# Nanobody recognition of an Immunity 22 family protein

The target is an Immunity 22 family protein from Bacillota.

Target sequence: MEKQGWVSVWLGNINDEDSIGEYVDLTYDEDGESVPSQFFIDFKIDVDETDEDTIEKEVYKNSSSDIATLLDGCSYEEIVIPKIQKSINLKKSYNAVILIYNFQYQNEISSTGAFDFITATNYE

Starting nanobody, numbered sequentially rather than by an antibody scheme: EVQLVESGGGVVQPGGSLRLSCAASGFTLSDYAMYWYRQAAGIERELIASITRRGRTDYVDSVKGRFTISRDNSENTMYLQMNSLRAEDTGLYYCARGRGRSGRSPGFIEYWGQGTLVTVSS

Backbone model:
């Protein structure tokens, strides 16, 4: 759901920046309306509850199980990283990150495709 | 401390070109997502171009194909090359540094430059 001051975090394993772009990035039909990407379809996220300008994504060469390494450089990292580190212990390694700001993921799908939903937290 | 200083604005005829510069100090420009905004009179600032720390660029449709964002790491400077200028491009142009370093987050601007005025008129 659209929720000011919240960020939802997914971690995954994917080959490169082109692949994560193809998975996440919205496309547009002939009328200029956004078309959900496979990421939105997989997690049943309503595009209208999100702002594509506040979606962040990153792919690393090496996988890690360290939250600070994976979320390095994200918006509000000085708030988001410590909060997630206190509440989440990763059980596997990831090389890719997707964040949606001003959105709280509330669907029951926690893992599909190459990605896992990790948590949502307040960054304000 | 962190500063962004724009330059290169001026008066130009329709169809002309300008190159804006944004000199950064207090941080390494290529480590951050960087943005160009513009503000016409009576309108809120609008994002027009972005560059990620890895060099991916994006543009709003109204400038796509006419404007090019780039950077020169040796000068710690970002640029906006503006070609085929139109009257509706008139406004104050701001460079901005994102709150985050890695992503495109236009609603999360931490630092703004002072702005440089671009006037497109006959």
């Amino acid at each position: 759901m659209e929720k000011q001051g919240w960020v939802s975090v997914w971690l995954g394993n994917i080959n490169d920046e082109d692949s994560i772009g193809e998975y996440v990035d919205l496309t547009y039909d002939e009328d200029g309306e956004s078309v959900p990407s496979q990421f939105f379809i997989d997690f049943k996220i309503d595009v209208d509850e999100t702002d594509e300008d506040t979606i962040e994504k990153e792919v690393y060469k090496n996988s890690s199980s360290d939250i600070a390494t994976l979320l390095d450089g994200c918006s509000y990292e000085e708030i988001v990283i410590p909060k997630i580190q206190k509440s989440i212990n990763l059980k596997k390694s990831y090389n890719a990150v997707i964040l949606i700001y001003n959105f709280q993921y509330q669907n029951e799908i926690s893992s599909t495709g190459a990605f896992d939903f990790i948590t949502a937290t307040n960054y304000e | 401390e962190v500063q962004l200083v724009e330059s290169g604005g001026g008066v130009v005829q329709p169809g002309g070109s300008l190159r804006l510069s944004c000199a950064a100090s207090g941080f390494t420009l290529s480590d951050y997502a960087m943005y160009w905004y513009r503000q016409a009179a009576g309108i809120e600032r609008e994002l027009i171009a972005s560059i990620t720390r890895r060099g991916r660029t994006d543009y709003v449709d109204s400038v796509k194909g006419r404007f090019t964002i780039s950077r020169d790491n040796s000068e710690n400077t970002m640029y906006l090359q503006m070609n085929s200028l139109r009257a509706e491009d008139t406004g104050l142009y701001y460079c901005a540094r994102g709150r985050g370093r890695s992503g495109r987050s236009p609603g999360f601007i931490e630092y703004w430059g002072q702005g440089t005025l671009v006037t497109v008129s006959s």

Every structure and binding outcome here is computed, and none has been measured.

## Round 1: R53P

Binder R53, in CDR2, forms a salt bridge with target D72 and a hydrogen bond to its backbone. With R53P, predicted binding gets worse, and the starting design remains the baseline.

The variant cannot be placed reliably on the target. Proline offers neither charge nor a hydrogen-bond donor, so it probably forfeits the hold on D72 and may also distort the loop.

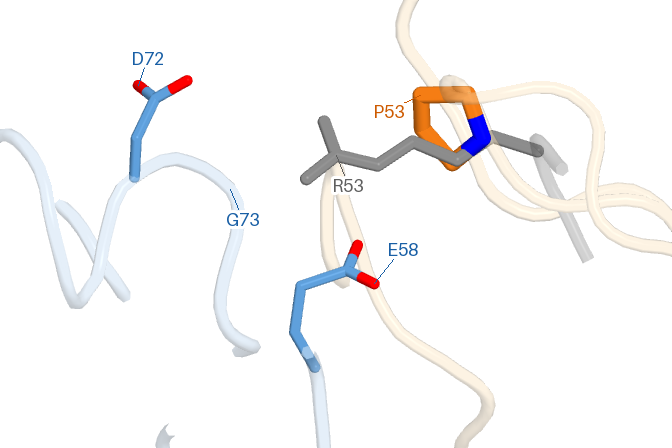
R53P near target E58, D72 and G73, with the old side chain gray, the new one orange and target residues blue. These views use one predicted model apiece and draw its polar contacts as dashes; the description keeps to bonds found in a majority of the models.

## Round 2: F108W

In CDR3, binder F108 rests against target T54, S75, Y76, Y101 and Y123. When introduced into this binder, F108W is predicted to impair binding severely, and it is dropped.

Again, no dependable binding arrangement emerges. The tyrosine-lined site may accommodate a phenyl ring but lack room for the larger indole.

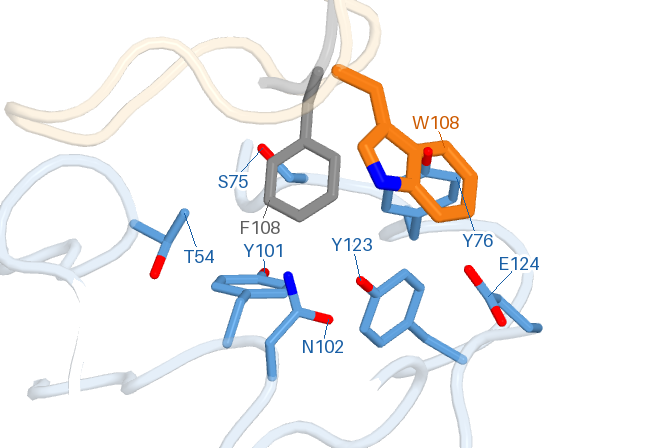
F108W laid onto the earlier design's pose, among target T54, S75, Y76, Y101 and Y123.

## Round 3: P106L

Binder P106, in CDR3, lies against target D53. The P106L mutation improves predicted affinity and enters the baseline.

Leucine keeps that contact and adds a backbone-to-backbone hydrogen bond with D53, while binder S102 gains packing against target G73. Removing proline frees an amide NH and relaxes the main chain, either of which could permit the new bond.

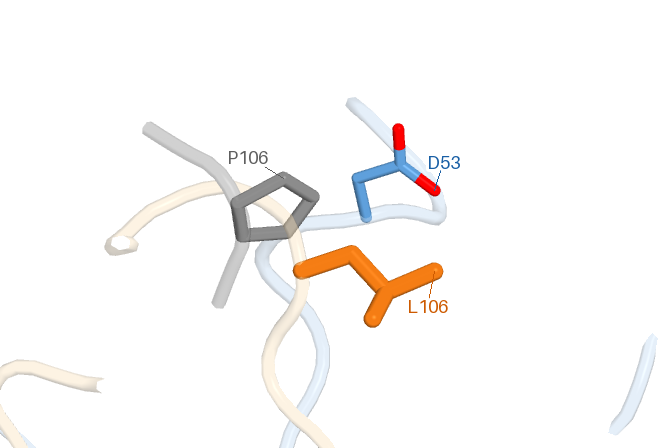
P106L beside target D53.

## Round 4: T52N

Binder T52, in CDR2, has no persistent contact with the target. The T52N variant is predicted to bind better and becomes the baseline.

N52 forms a hydrogen bond to target E17. Its amide reaches farther than the threonine hydroxyl, which plausibly brings a donor within range of this helical carboxylate.

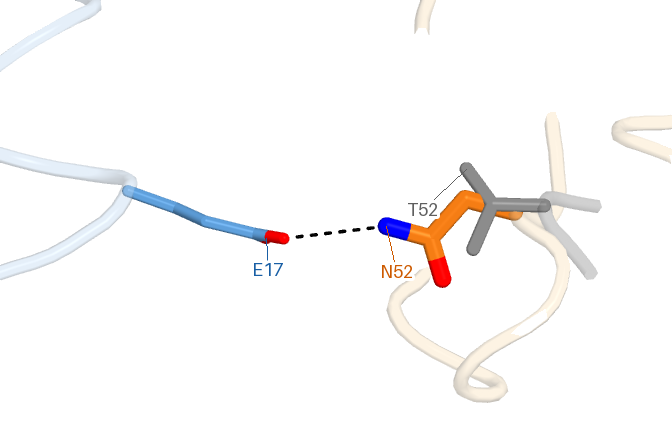
T52N beside target E17.

## Round 5: S102I

Binder S102, in CDR3, touches target G73 and hydrogen-bonds to its backbone through both main chain and hydroxyl. The binder bearing S102I outperforms the baseline in predicted binding and replaces it.

Isoleucine preserves the main-chain bond and spreads across target K57, E58, G73 and C74. Burying this broader surface probably outweighs the lost hydroxyl bond, since even charged residues offer hydrocarbon stems for packing.

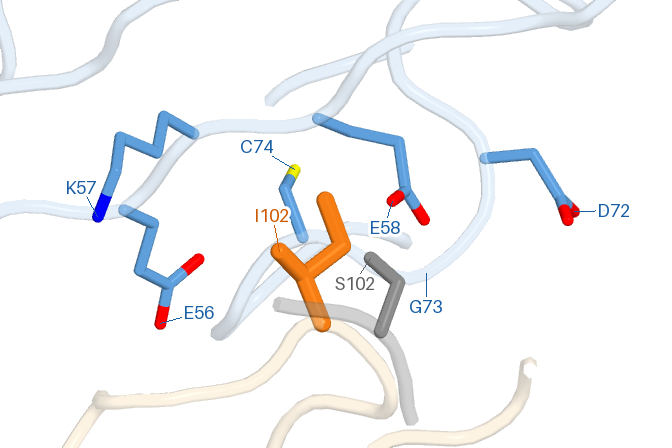
S102I among target K57, E58, G73 and C74.

## Round 6: R101K + G107A

In CDR3, binder R101 forms salt bridges with target D72 and E77, lies against D72 and G73, and shares a backbone hydrogen bond with G73. Binder G107 has a backbone bond with target D53. With R101K + G107A, predicted binding gets better, and both mutations are carried forward.

K101 retains only the G73 contacts, while A107 keeps its bond and adds packing on D53. Target T54 now meets binder S105 instead of F108, and binder R54 loses a hydrogen bond to the backbone of target V59. The salt bridges from position 101 appear dispensable, but neither mutation can be credited alone.

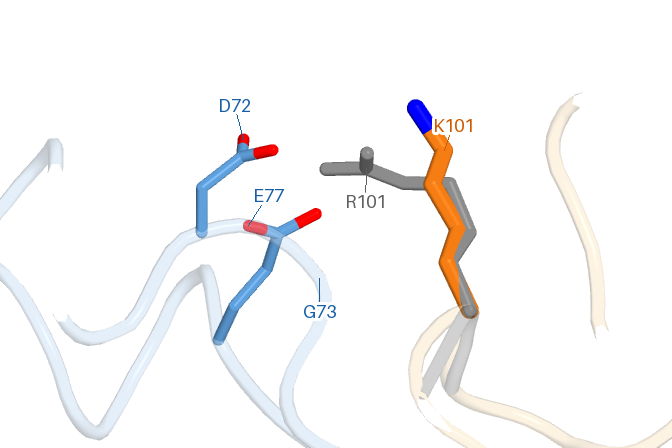
R101K near target D72, G73 and E77.

## Round 7: N52D

Binder N52 hydrogen-bonds to target E17. Once introduced, N52D greatly impairs predicted binding, so asparagine stays.

D52 finds no lasting partner. Among other shifts, binder R53 loses its hydrogen bond to the backbone of target D72, and binder S105 trades target T54 and E56 for D53. Aspartate has nearly the shape of asparagine, so the likely cause is a negative charge replacing a donor beside E17.

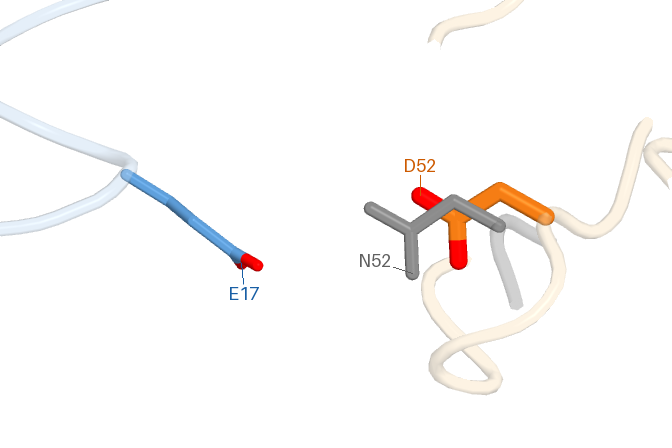
N52D beside target E17.

## Round 8: K101R + I102S

Binder K101 and I102 both touch target G73 and bond to its backbone, and I102 also covers target E58 and C74. Restoring the starting residues with K101R + I102S sharply weakens predicted affinity, and the baseline stands.

R101 regains a salt bridge with target D72, but S102 only grazes target E56 and K57. Round 5 suggests that losing isoleucine contributes, although the share due to arginine is unresolved.

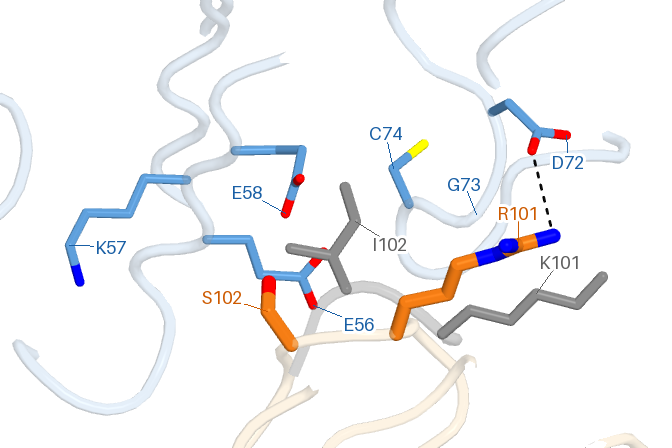
K101R + I102S near target E56, K57, E58, D72, G73 and C74.

## Round 9: R99H

Binder R99, in CDR3, lies along target S75 and Y76 and forms a salt bridge with target E78. The R99H variant is predicted to bind about as well as the baseline, which keeps arginine.

Histidine stays against Y76 and hydrogen-bonds to its backbone. Either this offsets the lost salt bridge, or that bridge contributes little.

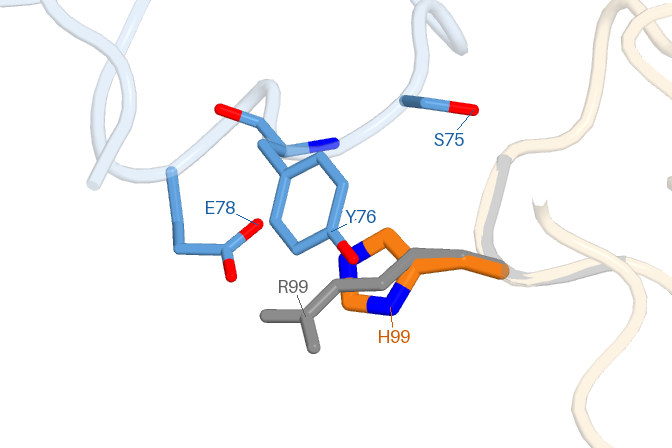
R99H near target S75, Y76 and E78.

## Round 10: G103V

Binder G103, in CDR3, only brushes target I55 and E56. The binder bearing G103V falls far below the baseline in predicted binding and is set aside.

Valine packs against E56, while target E17 loses its hydrogen bond with binder N52 and gains a salt bridge with binder R54. These contacts do not readily explain so large a loss. The loop may need a backbone conformation that glycine allows and valine resists.

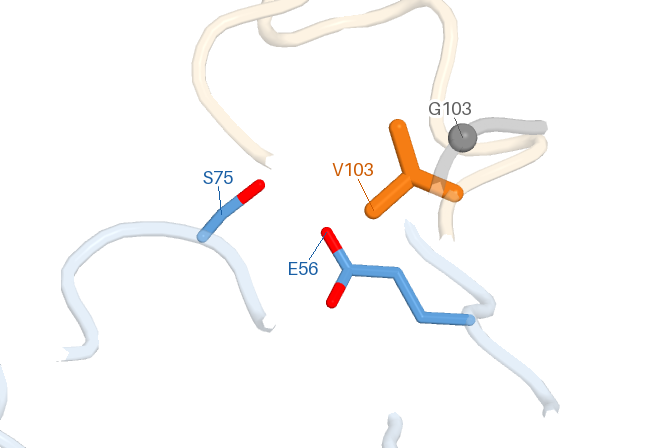
G103V near target E56 and S75.

## Round 11: R99W + R104K

Binder R99 contacts target S75, Y76 and E78, while binder R104, also in CDR3, sits near the like charge of target K57. With R99W + R104K, predicted binding gets much worse, and neither is kept.

The modelled complex is too uncertain to assign contacts. Tryptophan may be too bulky, and lysine leaves the charge opposition in place, but their effects cannot be separated.

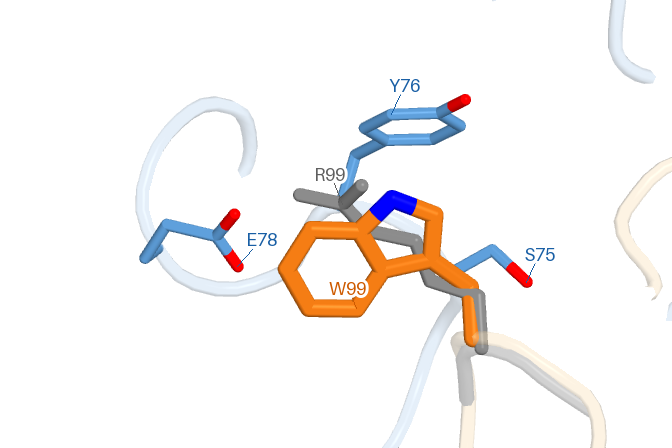
R99W near target S75, Y76 and E78.

## Round 12: I102N + R104Y

Binder I102 covers target E58, G73 and C74, and binder R104 lies near target K57. Introduced together, I102N + R104Y impair predicted binding, leaving the baseline unchanged.

N102 keeps the backbone bond to G73 and touches target E56 and G73, but gives up E58 and C74. Y104 merely skims target E52, D53, I55 and K57. Lost nonpolar packing may outweigh any relief of repulsion, though tyrosine could carry its own cost.

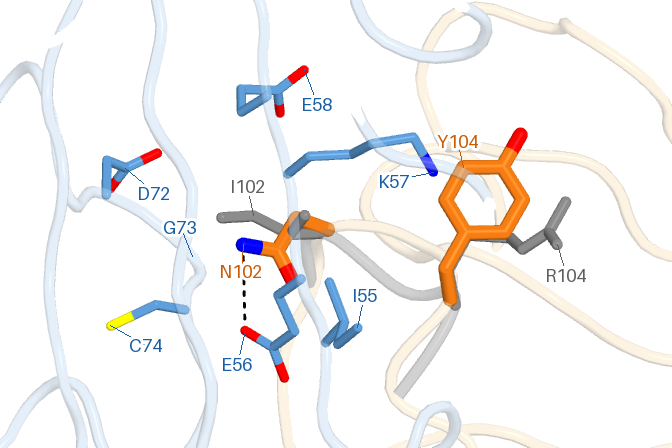
I102N + R104Y near target I55, E56, K57, E58, G73 and C74.

## Round 13: K101S

Binder K101 rests on target G73 and shares a backbone hydrogen bond with it. K101S greatly weakens predicted affinity, so lysine remains.

Serine keeps that bond and adds another through its hydroxyl, but loses the packing. Binder N52, R53 and S105 also lose their links to target E17, E58 and T54, respectively. Lysine's length, its positive charge near an acidic surface, or both may help seat the binder.

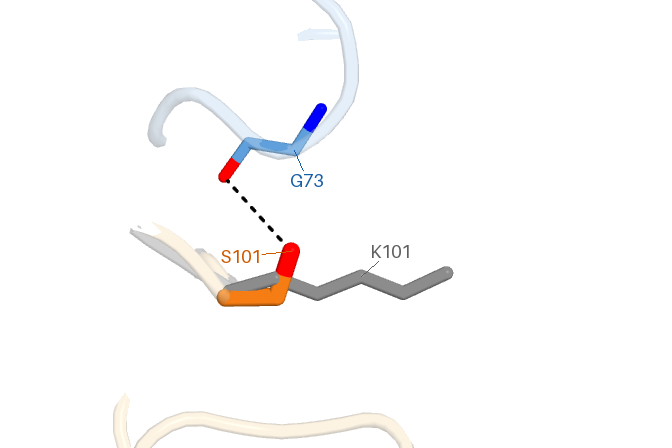
K101S beside target G73.

## Round 14: R56G + F108M

In the baseline, binder R56 of CDR2 leans on target E17 and forms salt bridges with E17 and D18. Binder F108 nestles against target S75, Y76 and Y101. The R56G + F108M variant is predicted to bind far worse and is discarded.

G56 scarcely reaches E17, while M108 keeps Y76 and Y101 and exchanges S75 for target Y123. The loss could reflect the missing salt bridges, the missing aromatic ring, or both.

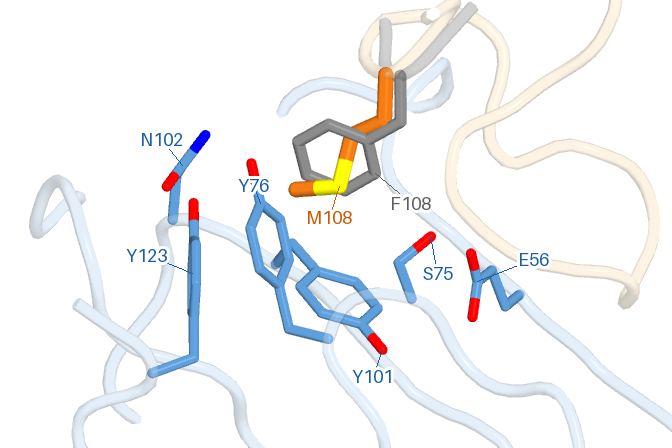
F108M among target S75, Y76, Y101 and Y123.

## Round 15: R53Y

Binder R53 now forms salt bridges with target E58 and D72 and bonds to the D72 backbone. The binder bearing R53Y is predicted to underperform the baseline by a wide margin, and arginine is retained.

Tyrosine makes only a hydrogen bond to E58. Binder N52 and G100 lose their bonds to target E17 and S75, and gains elsewhere, including a salt bridge from binder K101 to D72, apparently fail to compensate. Together with round 1, this suggests that the site needs a long, positive side chain.

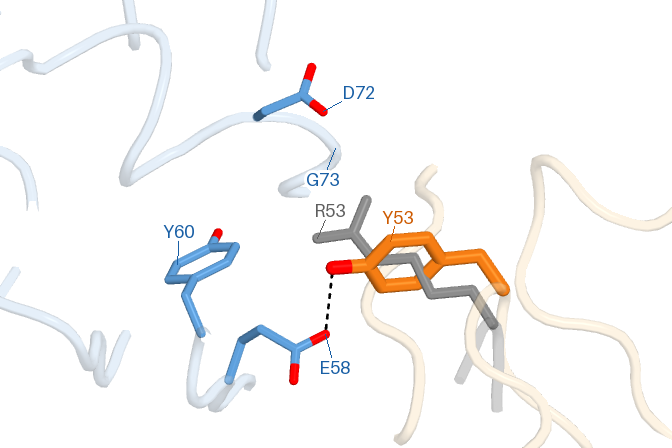
R53Y near target E58, Y60, D72 and G73.

## Round 16: R99N

Binder R99 rests on target S75 and Y76 and pairs with target E78. With R99N, predicted binding stays about where it was, and the baseline is unchanged.

Asparagine preserves the packing and, like histidine, exchanges the salt bridge for a hydrogen bond to the Y76 backbone. A positive charge therefore seems optional here.

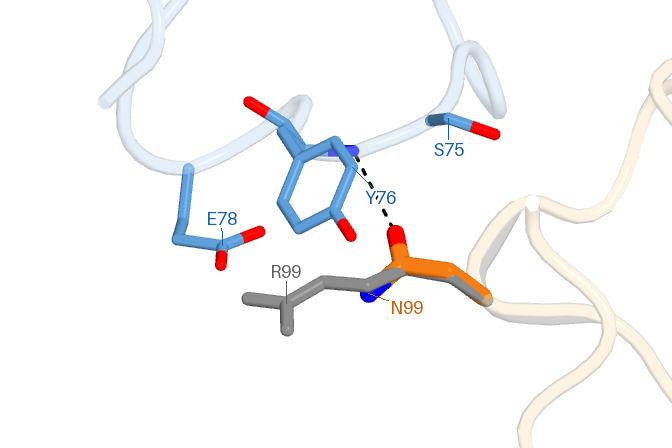
R99N near target S75, Y76 and E78.

## What the target asks of a binder

The best design comes from round 6 and carries T52N + R101K + S102I + P106L + G107A. It is predicted to bind far better than the start, with a confidently modelled interface.

Final sequence: EVQLVESGGGVVQPGGSLRLSCAASGFTLSDYAMYWYRQAAGIERELIASINRRGRTDYVDSVKGRFTISRDNSENTMYLQMNSLRAEDTGLYYCARGRGKIGRSLAFIEYWGQGTLVTVSS

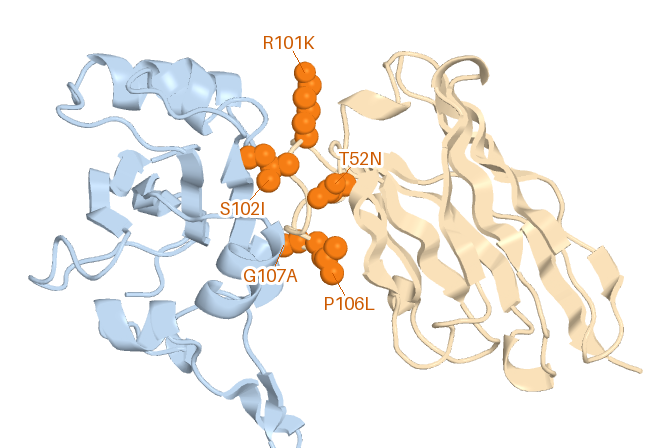
The final complex, with the target pale blue, the binder pale orange and side chains that differ from the start as orange spheres.

In CDR2, the predictions favor donors and positive charges facing the target's acids: asparagine at 52 for E17, and arginine at 53 for E58 and D72. Binder R54 pairs with target E58, and binder R56 with target E17 and D18, though neither is tested alone.

In CDR3, they favor close packing supported by backbone hydrogen bonds. Lysine at 101 and nonpolar isoleucine at 102 suit the surface around target G73. Leucine at 106 and alanine at 107 meet target D53, although alanine's separate contribution is unknown. Glycine is preferred to valine at 103, and phenylalanine at 108 fits against target Y76 and Y101. Position 99 accepts arginine, histidine or asparagine about equally.

The predictions argue against an acid at 52, proline or tyrosine at 53, serine at 101 or 102, proline at 106 and tryptophan at 108. They also show that an added salt bridge or hydrogen bond need not help when nearby packing is lost.